# Designing a minibinder against a dinitrogenase cofactor biosynthesis domain

An isoleucine on a β-strand is the landmark of this site, touched by both a strand and a helix of the starting binder. It belongs to a dinitrogenase iron-molybdenum cofactor biosynthesis domain-containing protein from Desulfonauticaceae, and the binder is a 63-residue miniprotein. All structures and binding effects described here are computed predictions, not experimental measurements.

Target sequence: MTKVLIPILGKEVAPRFDLALEVFIVEFDSKWKVVSSKNVILPESSGEEMCSLILKENVDIVLTNGIEDEYYNYLKWKKVKVIDNVMDNIENALAFLIREERRYE

Starting binder: MRVFIGSGYAVIEFPGGREIELYLSPSEREELIEALAEARTEEEMEEAVEEFVRRLRERKRRR

The two are predicted to dock like this:
Amino acid sequence: MTKVLIPILGKEVAPRFDLALEVFIVEFDSKWKVVSSKNVILPESSGEEMCSLILKENVDIVLTNGIEDEYYNYLKWKKVKVIDNVMDNIENALAFLIREERRYE
Amino acid sequence: MRVFIGSGYAVIEFPGGREIELYLSPSEREELIEALAEARTEEEMEEAVEEFVRRLRERKRRR
Repeated sequence: MTKVLIPILGKEVAPRFDLALEVFIVEFDSKWKVVSSKNVILPESSGEEMCSLILKENVDIVLTNGIEDEYYNYLKWKKVKVIDNVMDNIENALAFLIREERRYE
Repeated sequence: MRVFIGSGYAVIEFPGGREIELYLSPSEREELIEALAEARTEEEMEEAVEEFVRRLRERKRRR
């Protein structure tokens, strides 16, 4: 089971991790098939609250665009994999992740 | 479609296992409850929820 979180704006990866007001969370099985997904609409933007959500949801991988070093390093310290500078729509971002993860299995 | 309303949040469950979770202020929670109370049919309830979510997203994006 692998859980992926993407800060989003509409159908795109959000430009800034700390300014996102919505996230998409998807869980995959060992064959990279979707088990479940949800959108979470946040009450306000906050990098600290986003990190808290990531930990609460037991997220394994974050796909994001811009992220401040403070949050990037914090998540890495918490053993969350962060893939940043993702400038794409959600579908393409996930397709790229799955291709990359399968390559290194 | 099922709607669960808790303290400070709501969960909307769609057929097919897709969800939307909403973190709501007290006034937003009351707004959702009032919208659902006005619905007379399942279709009206779905429309009320869809409109509520649309308005919520628009308000947050204007920041």

The binder's third strand pairs with the target through backbone hydrogen bonds to S37, N39 and that isoleucine, I41. Its second helix lies against target I41 and the adjoining loop. Each design is made from the baseline, the best binder so far, and compared with it.

## Y23->V

After Y23->V, the binder is predicted to lose affinity relative to the baseline. In the third strand, the tyrosine rests on target V40 and P43, pairs with the I41 backbone and hydrogen-bonds to K56. Valine lacks both its reach and its hydroxyl, which may explain the loss, but the mutant cannot be placed reliably enough to read its contacts. The tyrosine stays.

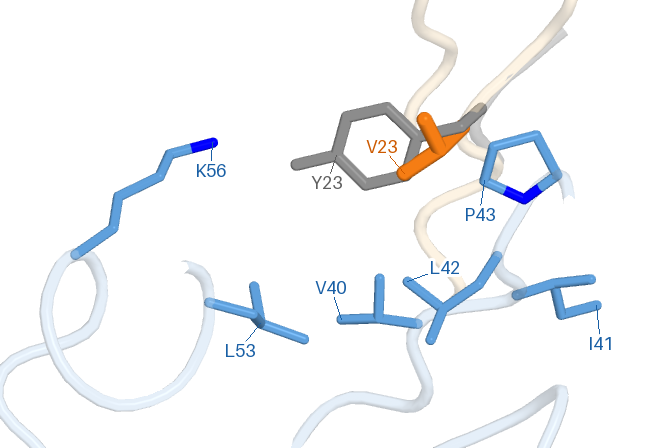
Y23->V beside target V40, P43 and K56, with the old side chain in gray, the new one in orange and target residues in blue. These views use one predicted model apiece and draw its polar contacts as dashes; the discussion ignores those that don't recur across predictions.

## E19->M

The binder bearing E19->M is expected to perform like the baseline. Near the start of the third strand, the glutamate lies against target K38 and forms backbone hydrogen bonds with S37 and N39. Methionine keeps the K38 and N39 contacts and loses the S37 bond, at no evident cost here. It is not adopted.

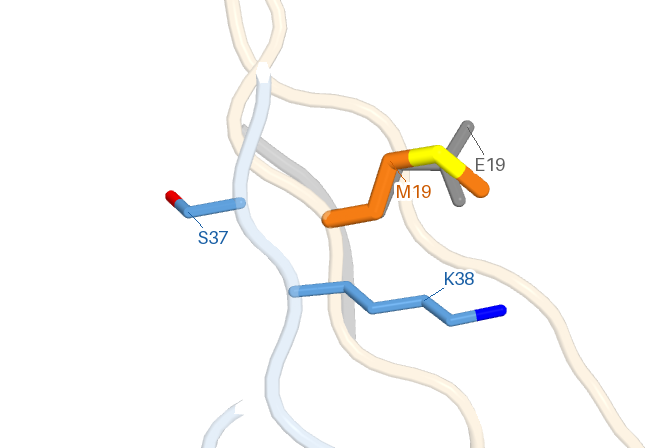
E19->M with target S37 and K38.

## E21->V

Set against the baseline, E21->V improves predicted binding. This mid-strand glutamate forms a salt bridge with target K38 but also sits near the like-charged target E57. Valine gives up both, while still touching target V40 and pairing with N39 and I41; binder I20 loses contact with I41. Relief of repulsion and valine's preference for strands plausibly outweigh the salt bridge. This design becomes the baseline.

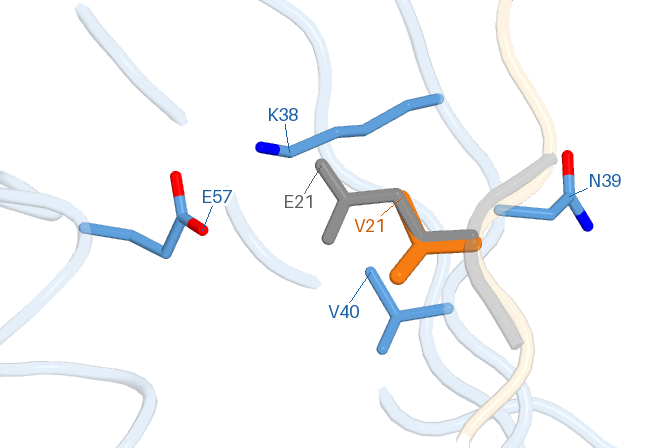
E21->V with target K38, N39, V40 and E57.

## E19->R

With E19->R, the modelled complex seems much more loosely bound. Arginine brings a positive charge up to target K38 and loses the backbone bond to target S37. Binder G17 also loses its backbone bond to S37, and binder Y23 leaves target L42, although binder I20 regains I41. Repulsion and a frayed strand pairing are both likely contributors, and the mutation is dropped.

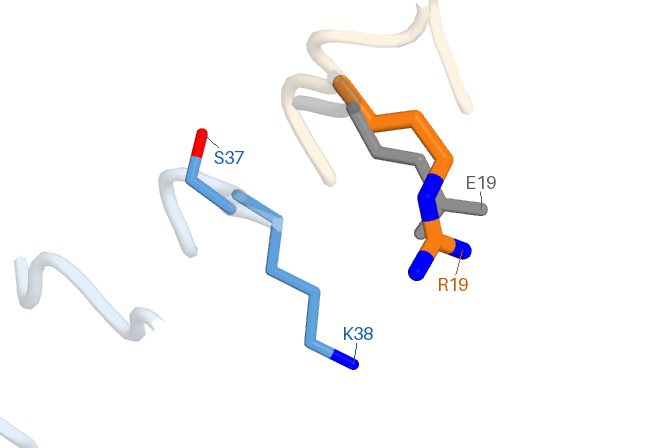
E19->R with target S37 and K38.

## E19->M in the V21 background

After E19->M, this baseline shows a loss in predicted affinity. As before, methionine keeps target K38 and N39 and releases S37. This time binder G17 loses its bond to S37 as well, while binder I20 recovers its I41 contact. The wider unpairing may be why a previously neutral mutation is now costly. E19 remains.

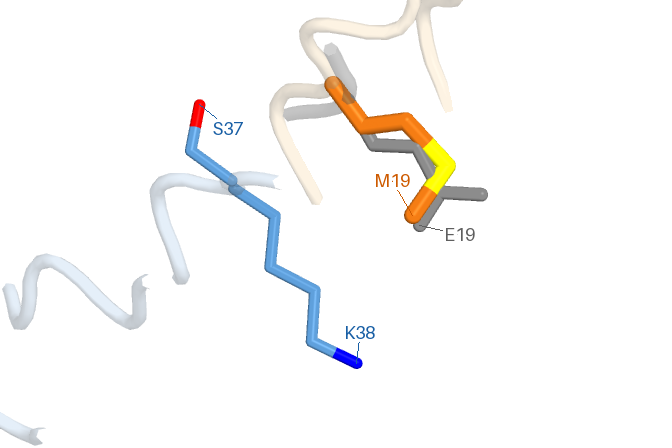
E19->M in the V21 binder, with target S37 and K38.

## E19->I

The binder bearing E19->I is predicted to underperform the baseline by a wide margin. Its contacts mirror those of methionine: target K38 and N39 are kept, binder I20 returns to I41, and binder residues 17 and 19 both unpair from S37. An uncharged side chain can thus disturb this end too, though the contacts do not explain why isoleucine costs more. It is discarded.

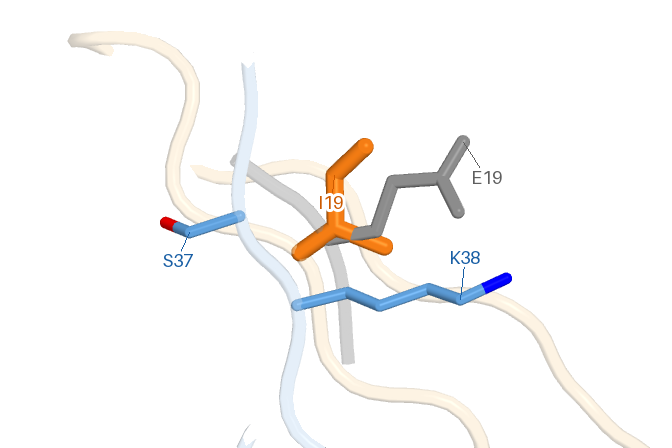
E19->I with target S37 and K38.

## V21->W

Compared with the baseline, V21->W weakens computed binding. Tryptophan preserves valine's backbone bonds and its contact with target V40, and extends to K38. Binder I20 regains target I41, but binder G17 separates from S37. The bulky ring may unsettle the end of the pairing by more than its added surface repays, and valine is retained.

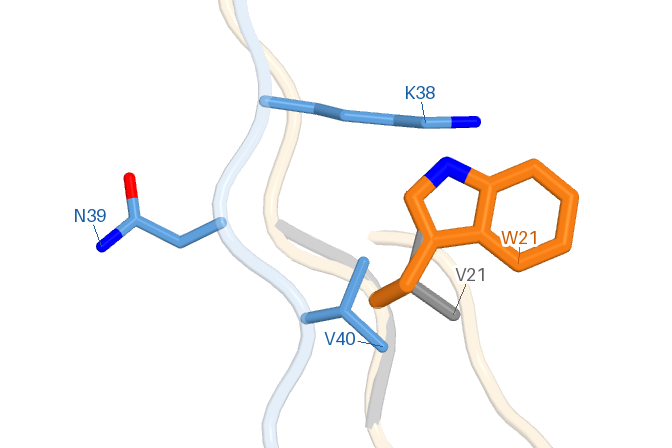
V21->W with target K38, N39 and V40.

## K60->R

With K60->R, the complex seems more tightly bound in the prediction. From the second helix, lysine touches target I41 and hydrogen-bonds to the backbone of L42 and P43. Arginine keeps only the L42 bond but lies against both L42 and P43, and binder I20 again meets I41. The broad, flat guanidinium group probably covers this loop better. The mutation joins V21 in the baseline.

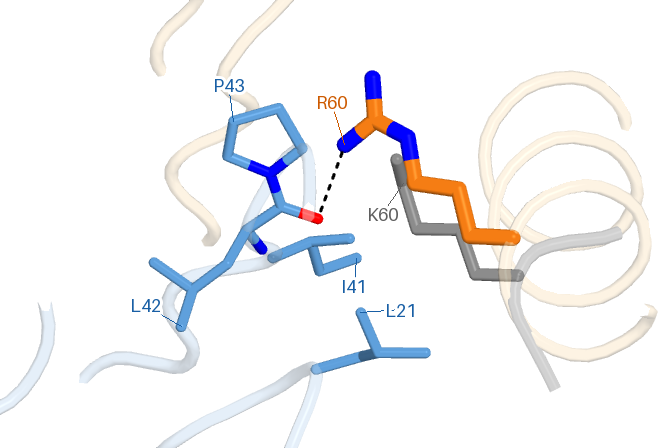
K60->R with target L21, I41, L42 and P43.

## V21->R

After V21->R, the binder is expected to show a large loss in affinity. Valine's backbone bonds and contact with target V40 survive, but a positive charge now sits near target K38, and binder Y23 loses target L42. As with arginine at binder position 19, repulsion from K38 is a reasonable inference. The baseline is unchanged.

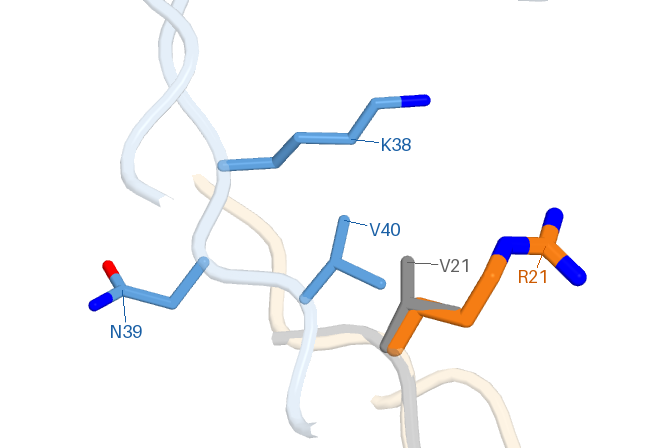
V21->R with target K38, N39 and V40.

## G17->N

The binder bearing G17->N is predicted to outperform the baseline. In the loop before the third strand, glycine offers only a backbone bond to target S37. Asparagine keeps it, rests against target S36 and hydrogen-bonds to the V35 backbone. The short polar side chain appears to fasten the end that comes loose in several earlier designs. N17 is carried forward with V21 and R60.

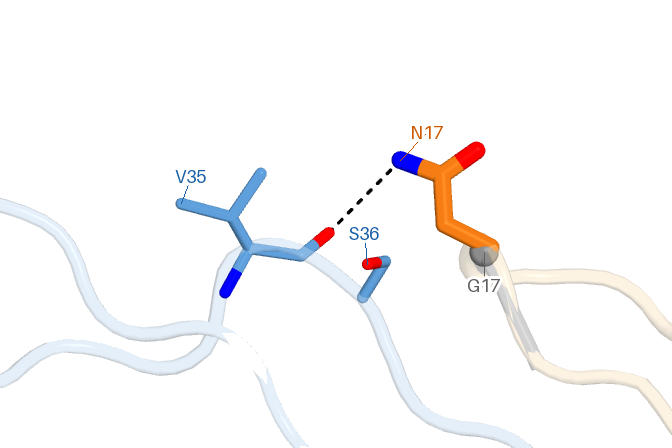
G17->N with target V35 and S36.

## R18->V

By prediction, R18->V and the baseline bind equivalently. Arginine and valine alike only graze target S37 from this strand position, so the side chain probably matters little to the interface. Binder I20 loses target I41 without apparent penalty. R18 is kept.

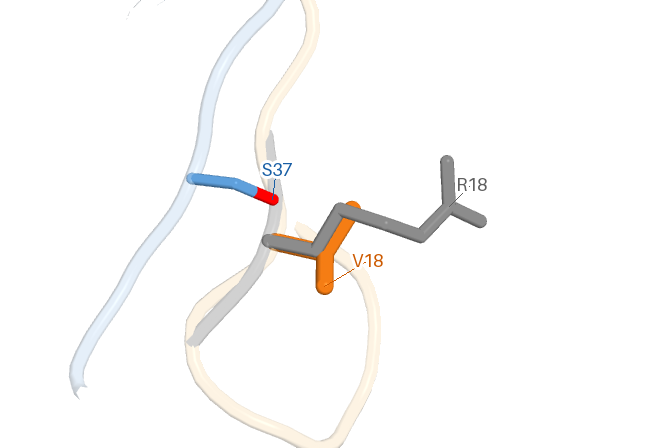
R18->V with target S37.

## R57->F

With R57->F, the modelled complex seems far less tightly bound. In the second helix, arginine forms a salt bridge with target E22 and lies against I41. Phenylalanine does neither and contacts target L9 instead, while binder I20 also loses I41. The rigid ring seems a poor fit for the space arginine occupies, and it is not adopted.

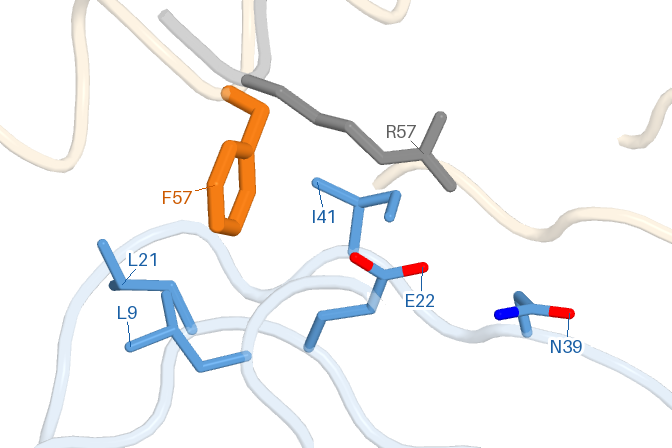
R57->F with target L9, L21, E22 and I41.

## R57->G

After R57->G, the binder's predicted affinity falls sharply. The salt bridge to target E22 and the contact with I41 vanish, and glycine makes no lasting contact in their place. Binder I20 loses target I41, and binder R61 loses L9. Besides emptying the position, glycine may destabilize the helix. The arginine stays.

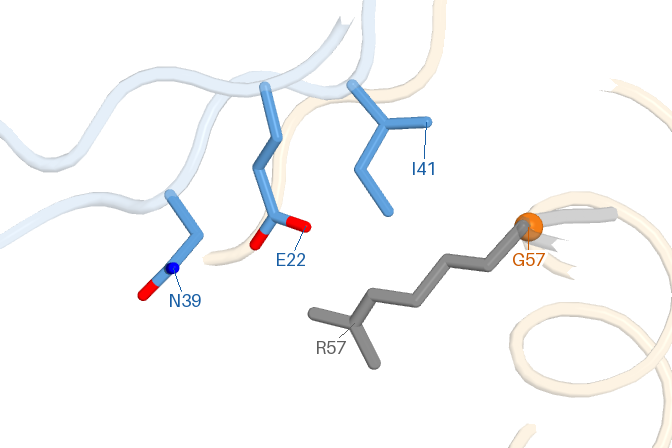
R57->G with target E22, N39 and I41.

## E19->A

The binder bearing E19->A is expected to match the baseline. Alanine no longer reaches target K38, yet unlike methionine, isoleucine and arginine it preserves the backbone bonds to both S37 and N39. This suggests that pairing matters more here than the negative charge, though binder N17 is now present and may help. With no gain, E19 is retained.

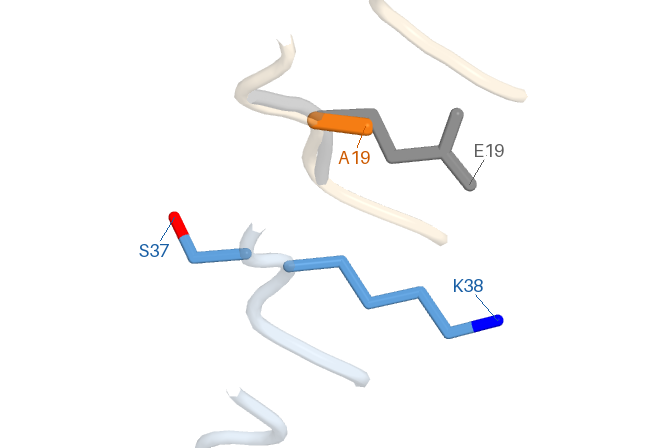
E19->A with target S37 and K38.

## E34->R

Relative to the baseline, E34->R leaves computed binding about the same. The position lies in the binder's first helix, where neither side chain maintains contact with the target. The charge reversal is presumably too remote to matter, and it is not carried forward.

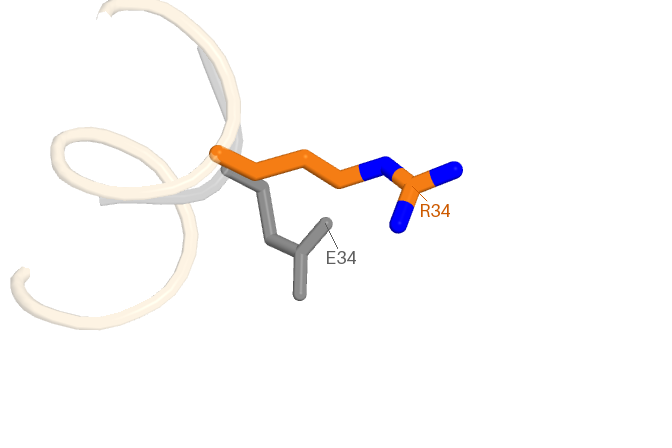
E34->R, with no target residue near enough to be drawn.

## R61->A

With R61->A, the predicted complex seems just as tightly bound. Near the end of the second helix, arginine leans on target L9, whereas alanine only brushes target L21. The L9 contact therefore appears dispensable. The baseline keeps R61.

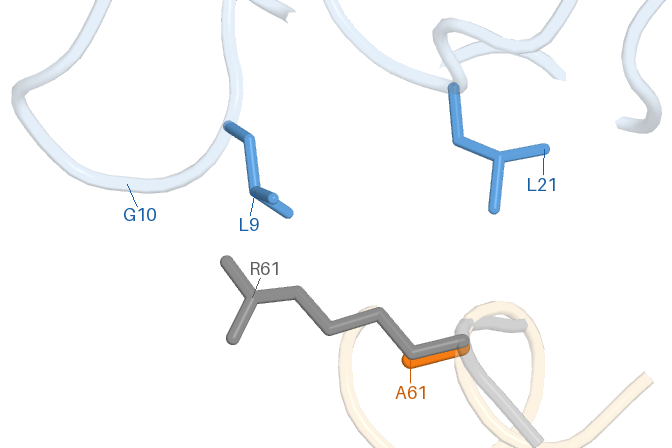
R61->A with target L9, G10 and L21.

## V53->A

After V53->A, the binder is predicted to show parity in affinity with the baseline. Both side chains make only glancing contact with target I41 from the second helix, so there is probably little to lose. Binder I20's contact with I41 again lapses without evident cost. V53 remains.

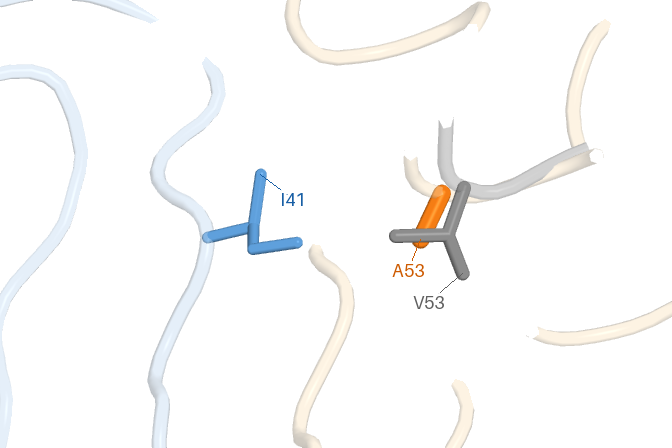
V53->A with target I41.

## R57->L

The binder bearing R57->L is expected to perform on a par with the baseline. Leucine forfeits the salt bridge with target E22 but keeps I41 and adds L21. Binder V53 settles onto target I41 and binder R61 onto L21, while binder I20 loses I41 and binder Y23 loses L42 and its bond to K56. Nonpolar packing can apparently replace the salt bridge when this position still covers I41, which phenylalanine and glycine do not. R57 is kept.

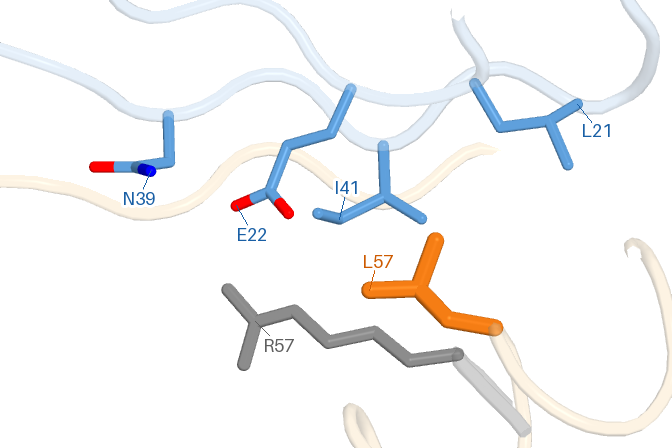
R57->L with target L21, E22, N39 and I41.

## The resulting binder

The best design overall carries G17->N/E21->V/K60->R. It is predicted to bind far better than the starting binder, with a confidently modelled interface.

Final sequence: MRVFIGSGYAVIEFPGNREIVLYLSPSEREELIEALAEARTEEEMEEAVEEFVRRLRERRRRR

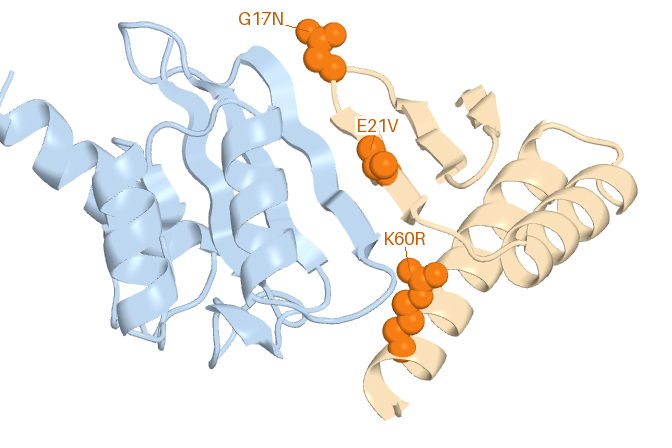
The whole final complex, with the target in pale blue, the binder in pale orange and the side chains of G17->N/E21->V/K60->R as orange spheres.

## What this target asks of a binder

The predictions favor a binder strand paired continuously with target S37, N39 and I41. On the binder, asparagine at position 17 secures one end, and tyrosine at 23 covers target V40 and P43 at the other. Between them, position 21 suits a compact nonpolar valine, and position 19 accepts glutamate or alanine, which preserve the pairing with S37.

On the binder's helix, the predictions favor arginine at 60 against target L42 and P43. Position 57 appears to need a side chain that covers target I41, either arginine bridging to target E22 or leucine reaching target L21. Binder positions 18, 34, 53 and 61 tolerate the mutations tried.

The binder choices predicted to cost affinity are positive charge at 19 or 21 beside target K38, large nonpolar residues at those positions that loosen the S37 end, valine at 23, and phenylalanine or glycine at 57.